Target: Polymerase beta nucleotidyltransferase domain-containing protein, from Bacteria candidate phyla, numbered sequentially: MNKKPTIKQKDIQAIVKKIAENYKPEKIYLFGSFAWGKPTYDSDVDLFIIKQTNKDRLSRDIEVQRIIKGILPVDSLVYTPNEVESRLGLGDFFIQDIINKGKIIYERTT
Starting binder, a nanobody, also numbered sequentially along the chain shown: QVQLVESGGGLVQAGGSLRLSCAASGSVSLFYGMGWYRQAPGKQRELVAAIYSRRNIRYADSVKGRFTLSRDNAKNTVYLQMNSLKPEDTAVYYCNVIVEDIYWGQGTQVTVSS

Structure prediction before any mutation:
């Protein structure tokens, strides 16, 4: 019986680097079980990506998934800076948790 | 432009159930970001439940286990199944989506009598 490979921190860092180089987001947070929980063998890597863009969320997710090319099971949430501000202004406790408790694993400098 | 139409509110006794619907039209299909807020008299609007992705659906602690959010993609509609209703759930319930702007429905009243 074939086992799924265990996802390690280095694997997450490698995928984040590919996203940073090819998608050029403003910031990426790791959240969910790989950030604050106990991942299982079938857990997705949860990434919250802040990217300035005019594309809709489905298109953003498709672009990110094309970069990942199925190397890791990633569930990405791609919001613009203005969308993040709006959710926080409306008291979105989930987005608040990601921003306050998530791990920043990439941030564009400059 | 997005139009949101809520329905399904009403008067129900404590312990009862209601199912709210939010149908979306216009240029948005597949609403990752649709959710339900509620506002009771004299209180701020609060997030009740939202769909962020296929795997990330979140609920306020006060409704977890009692409310279930679901989506019918063919109808571009989101449902909020509300079970074991309490008087504290009395509020106007609004669906919303945040794409580039914030879009709200008109609201639907839910009244839970003791």
């Amino acid at each position: 019986m074939n086992k799924k490979p265990t996802i390690k921190q280095k694997d997450i860092q490698a995928i984040v680097k590919k996203i940073a180089e090819n998608y050029k987001p403003e910031k990426i947070y790791l959240f969910g079980s790989f950030a604050w929980g106990k991942p299982t063998y079938d857990s997705d890597v949860d990434l919250f990506i802040i990217k300035q863009t005019n594309k809709d969320r489905l298109s953003r997710d498709i672009e990110v998934q094309r970069i990942i090319k199925g190397i890791l099971p990633v569930d990405s949430l791609v919001y613009t800076p203005n969308e993040v501000e709006s959710r926080l202004g409306l008291g979105d406790f989930f987005i608040q948790d990601i921003i306050n408790k998530g791990k920043i694993i990439y941030e564009r400098t400059t | 432009q997005v139009q949101l139409v809520e329905s399904g509110g009403g008067l129900v006794q404590a312990g009862g159930s209601l199912r709210l619907s939010c149908a979306a039209s216009g240029s948005v299909s597949l609403f990752y970001g649709m959710g339900w807020y509620r506002q009771a008299p004299g209180k701020q609007r609060e997030l009740v439940a939202a769909i962020y992705s296929r795997r990330n659906i979140r609920y306020a602690d006060s409704v977890k286990g009692r409310f279930t959010l679901s989506r019918d993609n063919a109808k571009n509609t989101v449902y909020l199944q509300m079970n074991s209703l309490k008087p504290e759930d009395t509020a106007v319930y609004y669906c919303n989506v945040i794409v580039e702007d914030i879009y709200w429905g008109q609201g639907t009243q839910v009244t839970v009598s003791s």

Every structure and binding outcome below was calculated from predicted interfaces; none has been measured in the laboratory.

### Step 1: S53->K + I98->V

The starting design is the first running best. Two of its loops change here: S53->K in CDR2 and I98->V in CDR3. The variant is far less likely to bind, by the model. S53 had hydrogen-bonded to the target's D75; K53 instead forms a salt bridge with D61 and a hydrogen bond to the backbone of S76. I98 had packed on S86, R87 and L90, with a backbone hydrogen bond to R57, while V98 reaches only R87. Valine's smaller size may explain that lost packing, though the two mutations came together. The starting design stays.

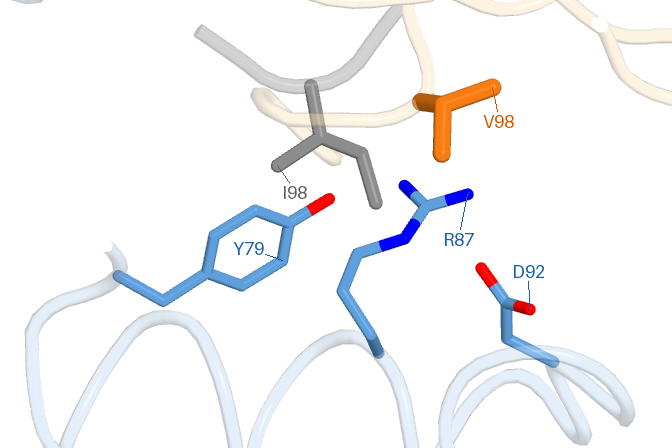
I98->V near target residues Y79, R87 and D92, with the old side chain in gray, the new one in orange and the target in blue. In every panel, a dashed line is a polar contact in that particular model; a bond that most other predictions lack is treated as absent in the text.

### Step 2: L30->W + R58->V + Y59->F

This step mutates L30->W in CDR1, plus R58->V and Y59->F in CDR2. Predicted affinity falls sharply. Residue 30 has no lasting target contact before or after, and residue 59 only grazes the target's F93 in both versions. V58 still packs on F93 and F94, as R58 did, but valine is shorter and uncharged, which may weaken that contact. The contacts alone don't account for so large a drop. The starting design remains the running best.

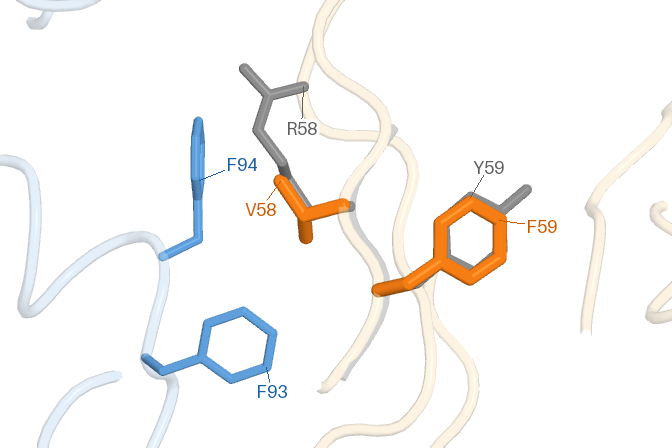
R58->V and Y59->F beside target residues F93 and F94.

### Step 3: A50->P + Y52->W

Both mutations fall in CDR2: A50->P and Y52->W. The pair strongly underperforms the running best in silico. A50 had only a light touch on the target's R87, but Y52 was central, packing on L77, D92, F94 and I95 and hydrogen-bonding to D92. The model finds no dependable placement for the variant, so its new contacts can't be read. Tryptophan keeps an aromatic ring but is larger than tyrosine, and may not fit the same space. The starting design is kept.

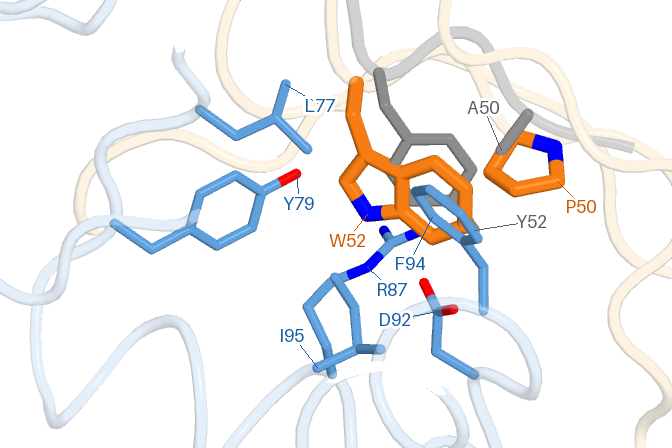
Y52->W and A50->P, laid onto the earlier design's pose, near target residues L77, Y79, R87, D92, F94 and I95.

### Step 4: R54->G + I98->K + I102->E

R54->G lies in CDR2, while I98->K and I102->E lie in CDR3. By the model, this triple mutant is far less likely to bind. R54 had no steady partner on the target. I98 packed on S86, R87 and L90, and I102 on S86 and L90, so two greasy contacts are exchanged for charged side chains. No trustworthy pose results. K98 would bring positive charge towards the target's R57 and R87, a plausible source of repulsion, but the three effects can't be separated. The running best is unchanged.

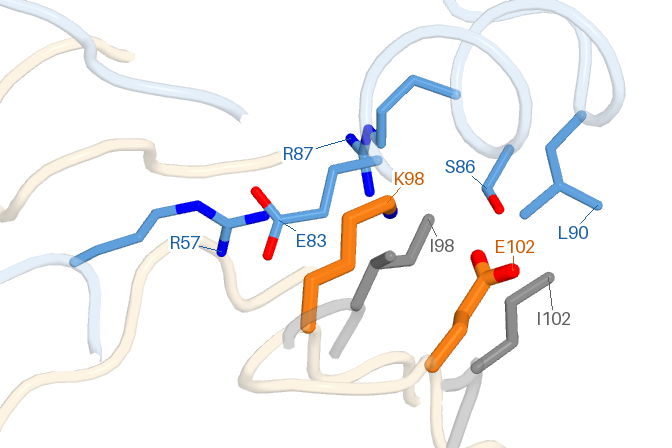
I98->K and I102->E, laid onto the earlier design's pose, near target residues R57, E83, S86, R87 and L90.

### Step 5: R55->N + N56->S

Two neighbours in CDR2 change, R55->N and N56->S. Predicted affinity falls, plainly but less drastically than in the earlier steps. R55 had formed a salt bridge with the target's D44; N55 keeps only a hydrogen bond to it. N56 had hydrogen-bonded to D46 and D75 and packed on F94, whereas S56 just brushes D75 and F94. Both replacements are smaller, and one removes a positive charge facing acidic residues, which likely weakens this edge. The starting design carries on.

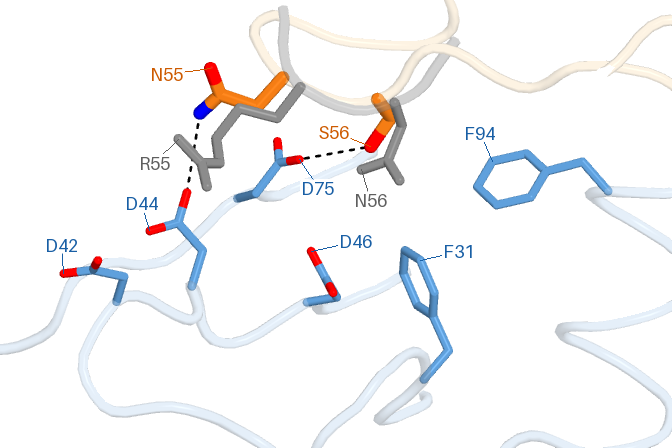
N56->S and R55->N near target residues F31, D42, D44, D46, D75 and F94.

### Step 6: N56->R + E100->S

CDR2 takes N56->R and CDR3 takes E100->S. The variant outperforms the running best in silico and replaces it. R56 forms salt bridges with the target's D46 and D75, where N56 had hydrogen bonds, and it packs on F31 as well as F94. Residue 100 stays marginal, grazing E83 before and N82 and E83 after. Opposite charges at position 56 offer a natural explanation, although losing an acid near E83 could also help. Both mutations are carried forward.

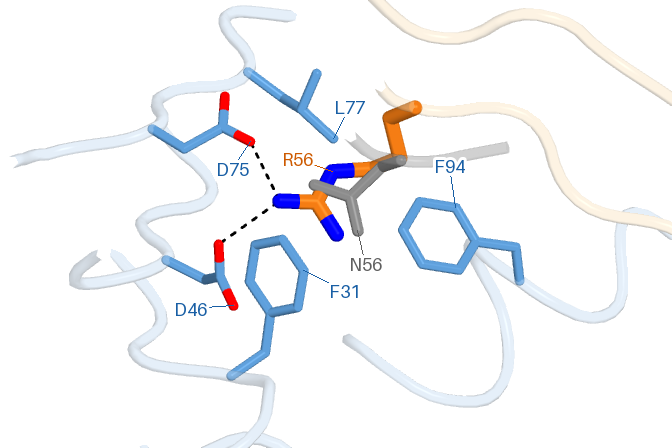
N56->R among target residues F31, D46, D75, L77 and F94.

### Step 7: Y52->V + I102->Q

The new running best receives Y52->V in CDR2 and I102->Q in CDR3. It becomes far less likely to bind, by the model. Y52 had packed on the target's L77, R87, D92, F94 and I95 and hydrogen-bonded to D92; I102 had packed on S86 and L90. The variant's pose is too uncertain to read. Valine has neither an aromatic ring nor a hydroxyl, so it probably can't replace what Y52 did. The step 6 design stays.

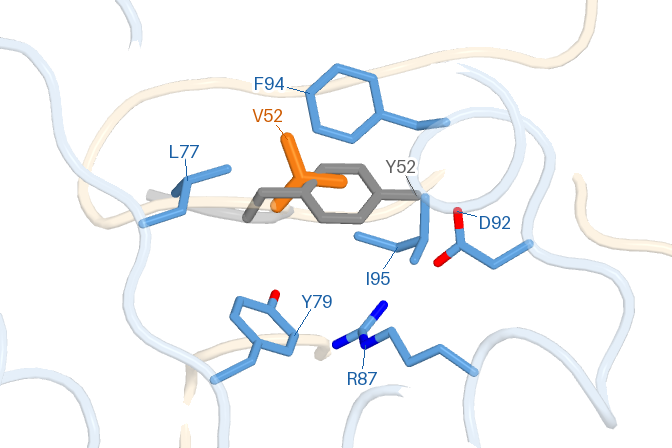
Y52->V, laid onto the earlier design's pose, near target residues L77, Y79, R87, D92, F94 and I95.

### Step 8: Y52->V + R56->K

Y52->V returns, now beside R56->K, also in CDR2. Predicted affinity again drops steeply. R56 had paired with the target's D46 and D75 and packed on F31 and F94. Lysine keeps the positive charge, so charge loss is not the issue at 56; the missing tyrosine at 52 is the likelier problem, though this pair doesn't prove it. The model settles on no reliable arrangement. The step 6 design remains in place.

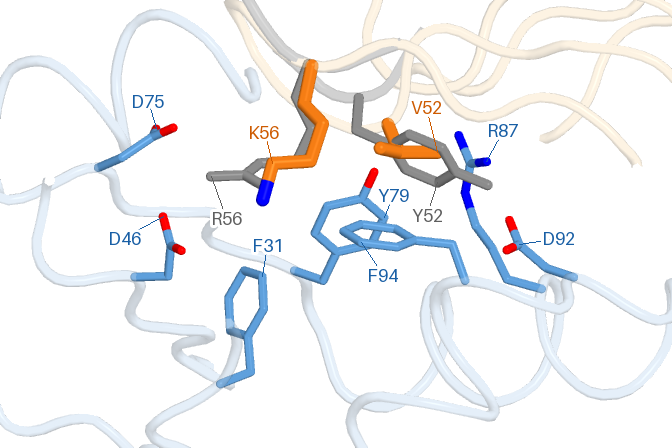
Y52->V and R56->K, laid onto the earlier design's pose, near target residues F31, D46, D75, Y79, R87, D92 and F94.

### Step 9: Y32->T + Y52->V

Here Y32->T in CDR1 joins Y52->V in CDR2. The double mutant falls far behind the running best in silico. Y32 had packed on the target's R57 and L58, with a backbone hydrogen bond to R57, and Y52 had covered the patch around D92 and F94. Both replacements are small and non-aromatic, so the interface probably loses much of its packing surface. Its modelled pose is unreliable, and the step 6 design is retained.

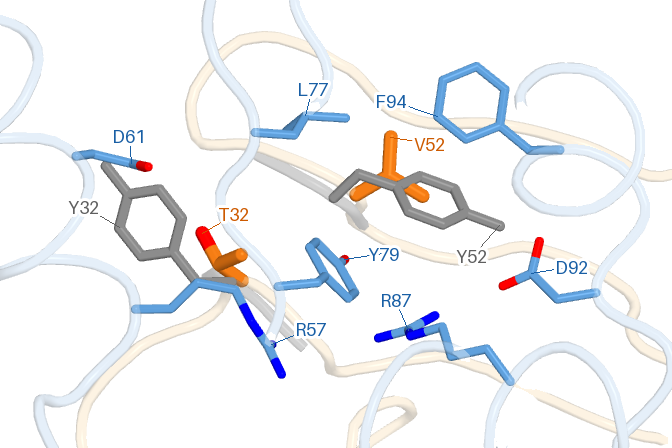
Y52->V and Y32->T, laid onto the earlier design's pose, near target residues R57, D61, L77, Y79, R87, D92 and F94.

### Step 10: Y32->R + Y52->T + R56->W

Three contact positions change together: Y32->R in CDR1, and Y52->T and R56->W in CDR2. By the model, binding becomes far less likely. W56 could still offer an aromatic surface to the target's F31 and F94, but it can't form R56's salt bridges with D46 and D75. That loss of charge may contribute, alongside the loss of both tyrosines. With no firm pose, the shares can't be assigned. The running best doesn't change.

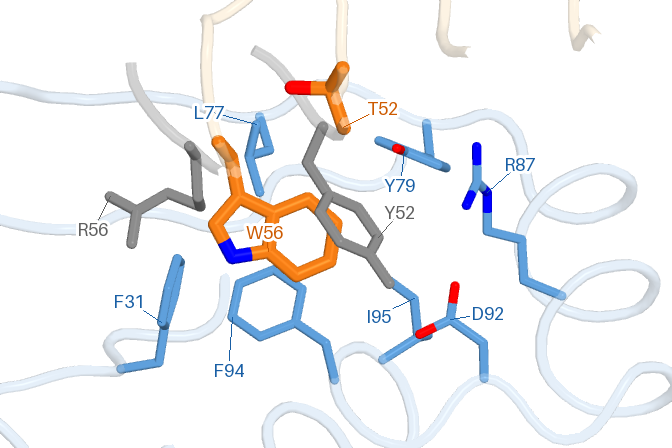
R56->W and Y52->T, laid onto the earlier design's pose, near target residues F31, L77, Y79, R87, D92, F94 and I95.

### Step 11: Y32->H + S53->I + S100->T

The mutations are Y32->H in CDR1, S53->I in CDR2 and S100->T in CDR3. Predicted affinity falls heavily. Y32 had packed on the target's R57 and L58; S53 lightly touched D75 and L77; S100 grazed N82 and E83. I53 puts a bulky, greasy side chain where a small polar one sat near an acid, which may suit the site poorly. The variant's own contacts remain unclear, and the step 6 design holds its place.

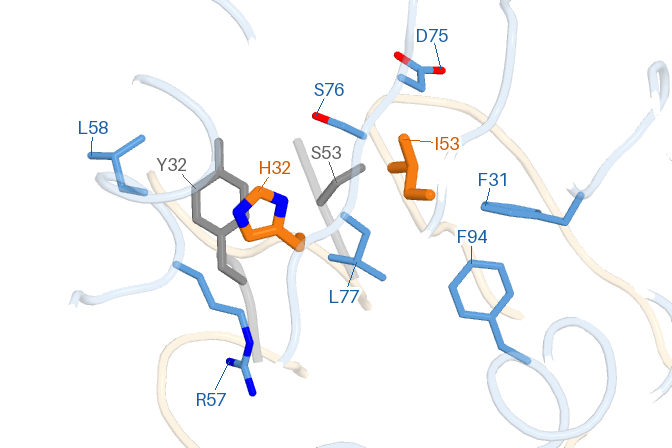
Y32->H and S53->I near target residues F31, R57, L58, D75, S76, L77 and F94.

### Step 12: G33->D + I98->L + I102->E

G33->D sits in CDR1, with I98->L and I102->E in CDR3. This combination outperforms the running best in silico and takes its place. G33 had only a backbone hydrogen bond to the target's R87; D33 forms a salt bridge with R57 and a hydrogen bond to Y79. L98 still packs on R87, and its backbone hydrogen bond moves from R57 to R87. E102 gives up I102's packing on S86 and L90 without a steady replacement. The new charge pairing at 33 is the clearest candidate for the gain, but no variant isolates it. All three mutations are carried forward.

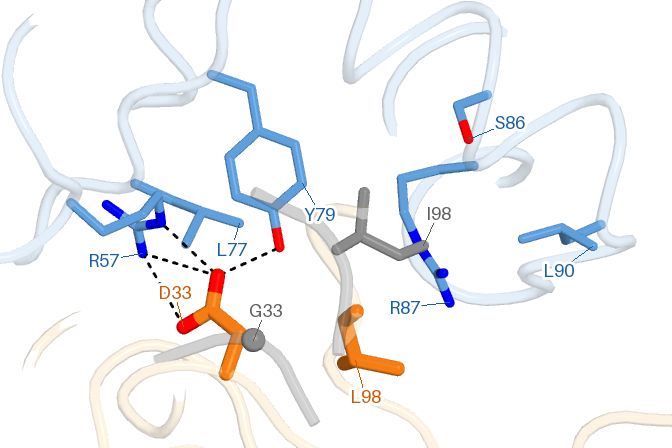
I98->L and G33->D near target residues R57, L77, Y79, S86, R87 and L90.

### Step 13: Y52->F + S53->Y

Adjacent CDR2 residues change: Y52->F and S53->Y. The result is far less likely to bind, by the model. Y52 packs on the target's L77, D92 and F94 and hydrogen-bonds to D92, while S53 now hydrogen-bonds to R57 and D61. Phenylalanine preserves the ring but lacks the hydroxyl, so the bond to D92 is probably lost. The much larger Y53 may do harm too, and no secure pose helps to separate them. The step 12 design stays.

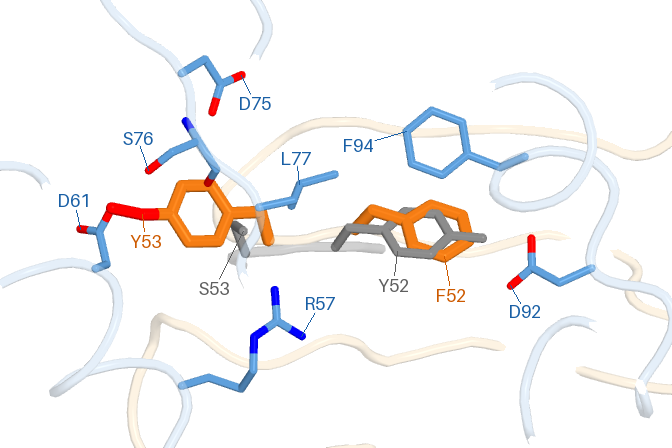
Y52->F and S53->Y near target residues R57, D61, D75, S76, L77, D92 and F94.

### Step 14: M34->G + R58->K

M34->G in CDR1 is paired with R58->K in CDR2. The variant underperforms the running best, clearly though not drastically. Residue 34 makes no steady target contact either way, and K58 still packs on the target's F93 and F94. Nearby, L98 shifts its packing from R87 to E83. Since lysine retains the positive charge, charge alone evidently doesn't secure the result; beyond that, the contacts offer little explanation. The step 12 design continues.

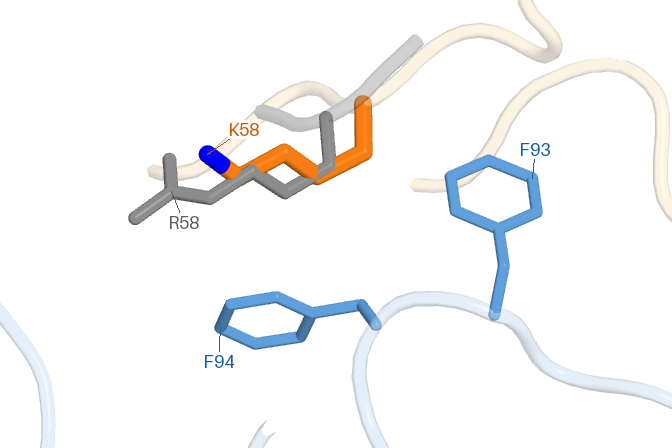
R58->K beside target residues F93 and F94.

### Step 15: Y52->Q + S53->P + V99->D

CDR2 takes Y52->Q and S53->P, and CDR3 takes V99->D. Predicted affinity collapses relative to the running best. Glutamine is polar but has no ring to pack on the target's L77 and F94. Proline lacks the hydroxyl S53 offers to R57 and D61, and D99 replaces a greasy side chain that packed on R57 and E83. Losing the aromatic ring is a reasonable partial explanation, but the pose is unresolved. Nothing is carried forward.

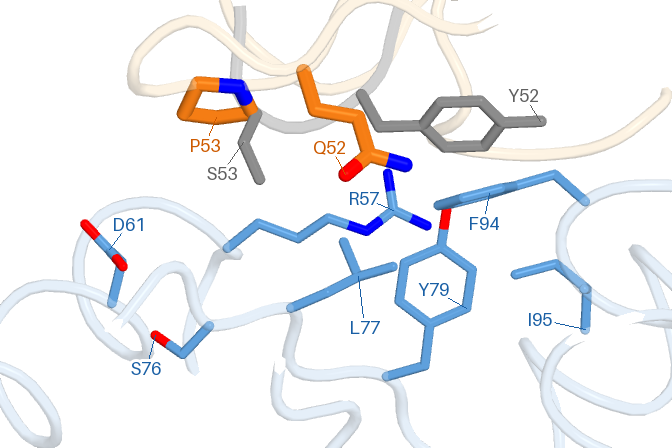
Y52->Q and S53->P near target residues R57, D61, S76, L77, Y79, F94 and I95.

### Step 16: Y52->I + R56->F + L98->D

This step combines Y52->I and R56->F in CDR2 with L98->D in CDR3. It trails the running best by a wide margin in silico. R56 had bridged the target's D46 and D75, and L98 had packed on R87. F56 is aromatic but uncharged, so those two salt bridges can't form, a likely part of the cost. No dependable contacts emerge, and three changes share the blame. The step 12 design is kept.

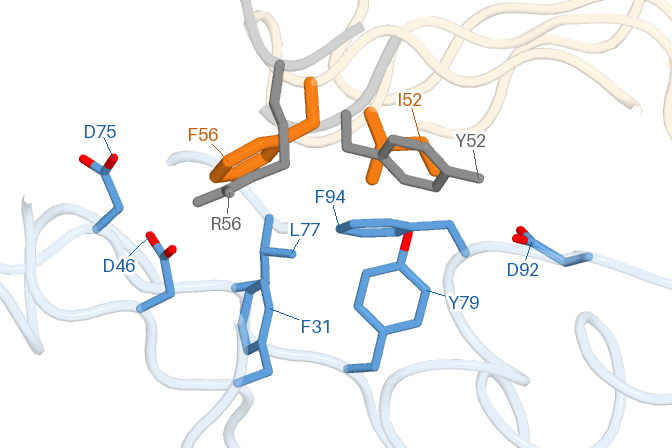
R56->F and Y52->I near target residues F31, D46, D75, L77, Y79, D92 and F94.

### Step 17: Y32->F + D33->K + Y52->L

Y32->F and D33->K alter CDR1, while Y52->L alters CDR2. The model rates binding as far less likely. D33 had formed a salt bridge with the target's R57; K33 reverses the charge, so attraction probably becomes repulsion. F32 also lacks the hydroxyl of Y32, which had hydrogen-bonded to D61, and L52 has no aromatic ring. The variant's position is uncertain, and the running best stands.

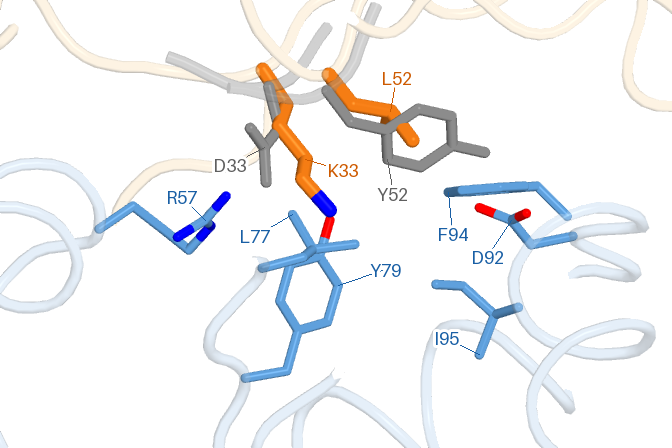
Y52->L and D33->K, laid onto the earlier design's pose, near target residues R57, L77, Y79, D92, F94 and I95.

### Step 18: Y32->R + R58->L

The pair is Y32->R in CDR1 and R58->L in CDR2. Predicted affinity drops by a large amount. Y32 had packed on the target's R57, L58 and D61 and hydrogen-bonded to D61; R32 keeps only the packing on L58. The binder's new L58 holds on to the target's F94 but loses F93. Elsewhere, Y52 no longer packs on D92, and R55 loses its salt bridge with D75. Like charges between R32 and the target's R57 may contribute. The step 12 design remains.

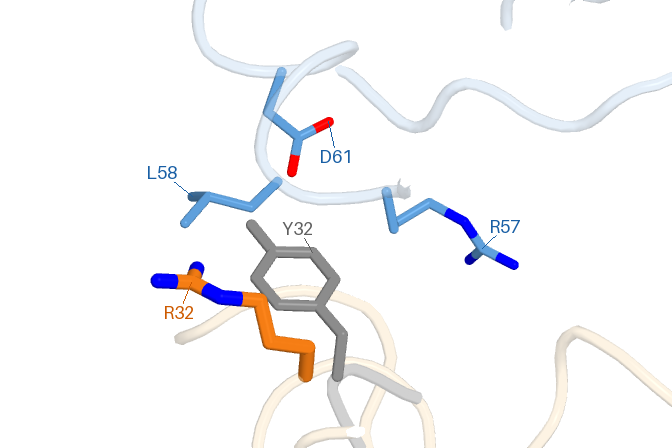
Y32->R near target residues R57, L58 and D61.

### Step 19: L98->I + D101->N

Both mutations are in CDR3: L98->I and D101->N. The variant is about as likely to bind as the running best, by the model, so it isn't adopted. I98 packs on the target's S86, R87 and L90, but the backbone hydrogen bond to R87 disappears. D101 had only brushed S86 and L90, and N101 has no steady contact. D33 gains a salt bridge with R87, while Y32, Y37 and R55 each lose a polar contact. These gains and losses may roughly cancel.

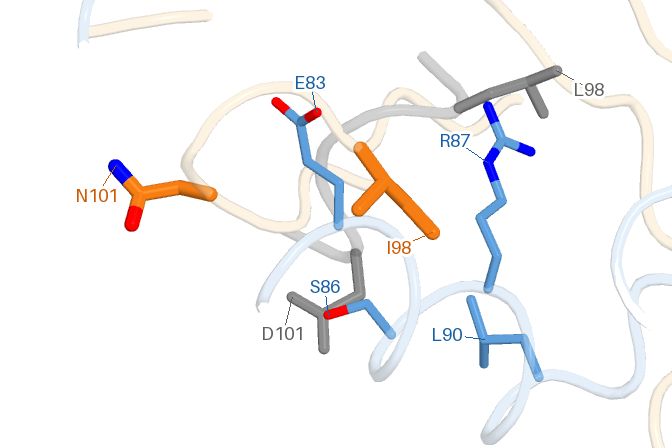
L98->I and D101->N near target residues E83, S86, R87 and L90.

### The final design

The overall best is the step 12 design, which carries G33->D, N56->R, I98->L, E100->S and I102->E. It is far more likely to bind than the starting design, by the model.

Final binder: QVQLVESGGGLVQAGGSLRLSCAASGSVSLFYDMGWYRQAPGKQRELVAAIYSRRRIRYADSVKGRFTLSRDNAKNTVYLQMNSLKPEDTAVYYCNVLVSDEYWGQGTQVTVSS

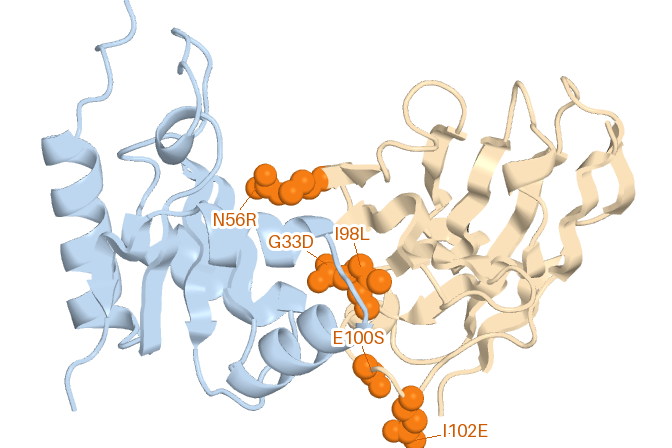
The whole final complex, with the target in pale blue, the binder in pale orange and the side chains that differ from the start as orange spheres.

### What this target wants from a binder

The predictions favor tyrosine at binder position 52, where a ring packs on the target's L77 and F94 and a hydrogen bond reaches D92. Every replacement tried, whether aromatic, greasy or polar, did far worse, though always alongside other mutations. Tyrosine at 32 has similar support, with the same caution.

Charge should match the surface it meets. Arginine at 56 suits the target's acidic D46 and D75, and aspartate at 33 suits R57. Each arrived in a successful combination, so its separate contribution is unproven. Arginine at 58 is also favored, against F93 and F94: valine, lysine and leucine all accompanied losses.

Position 53 appears to prefer a small polar serine; lysine, isoleucine, tyrosine and proline all appeared in much weaker variants. Position 98 favors a mid-sized greasy residue, with leucine and isoleucine nearly interchangeable in the final setting. Glutamate at 102 depends on its company, appearing in both a failed and a successful combination.

The predictions advise against placing positive charge near the target's R57 and R87, or trading the tyrosines for smaller side chains. A new salt bridge is no guarantee either: K53 gained one with D61, yet its variant fell far behind.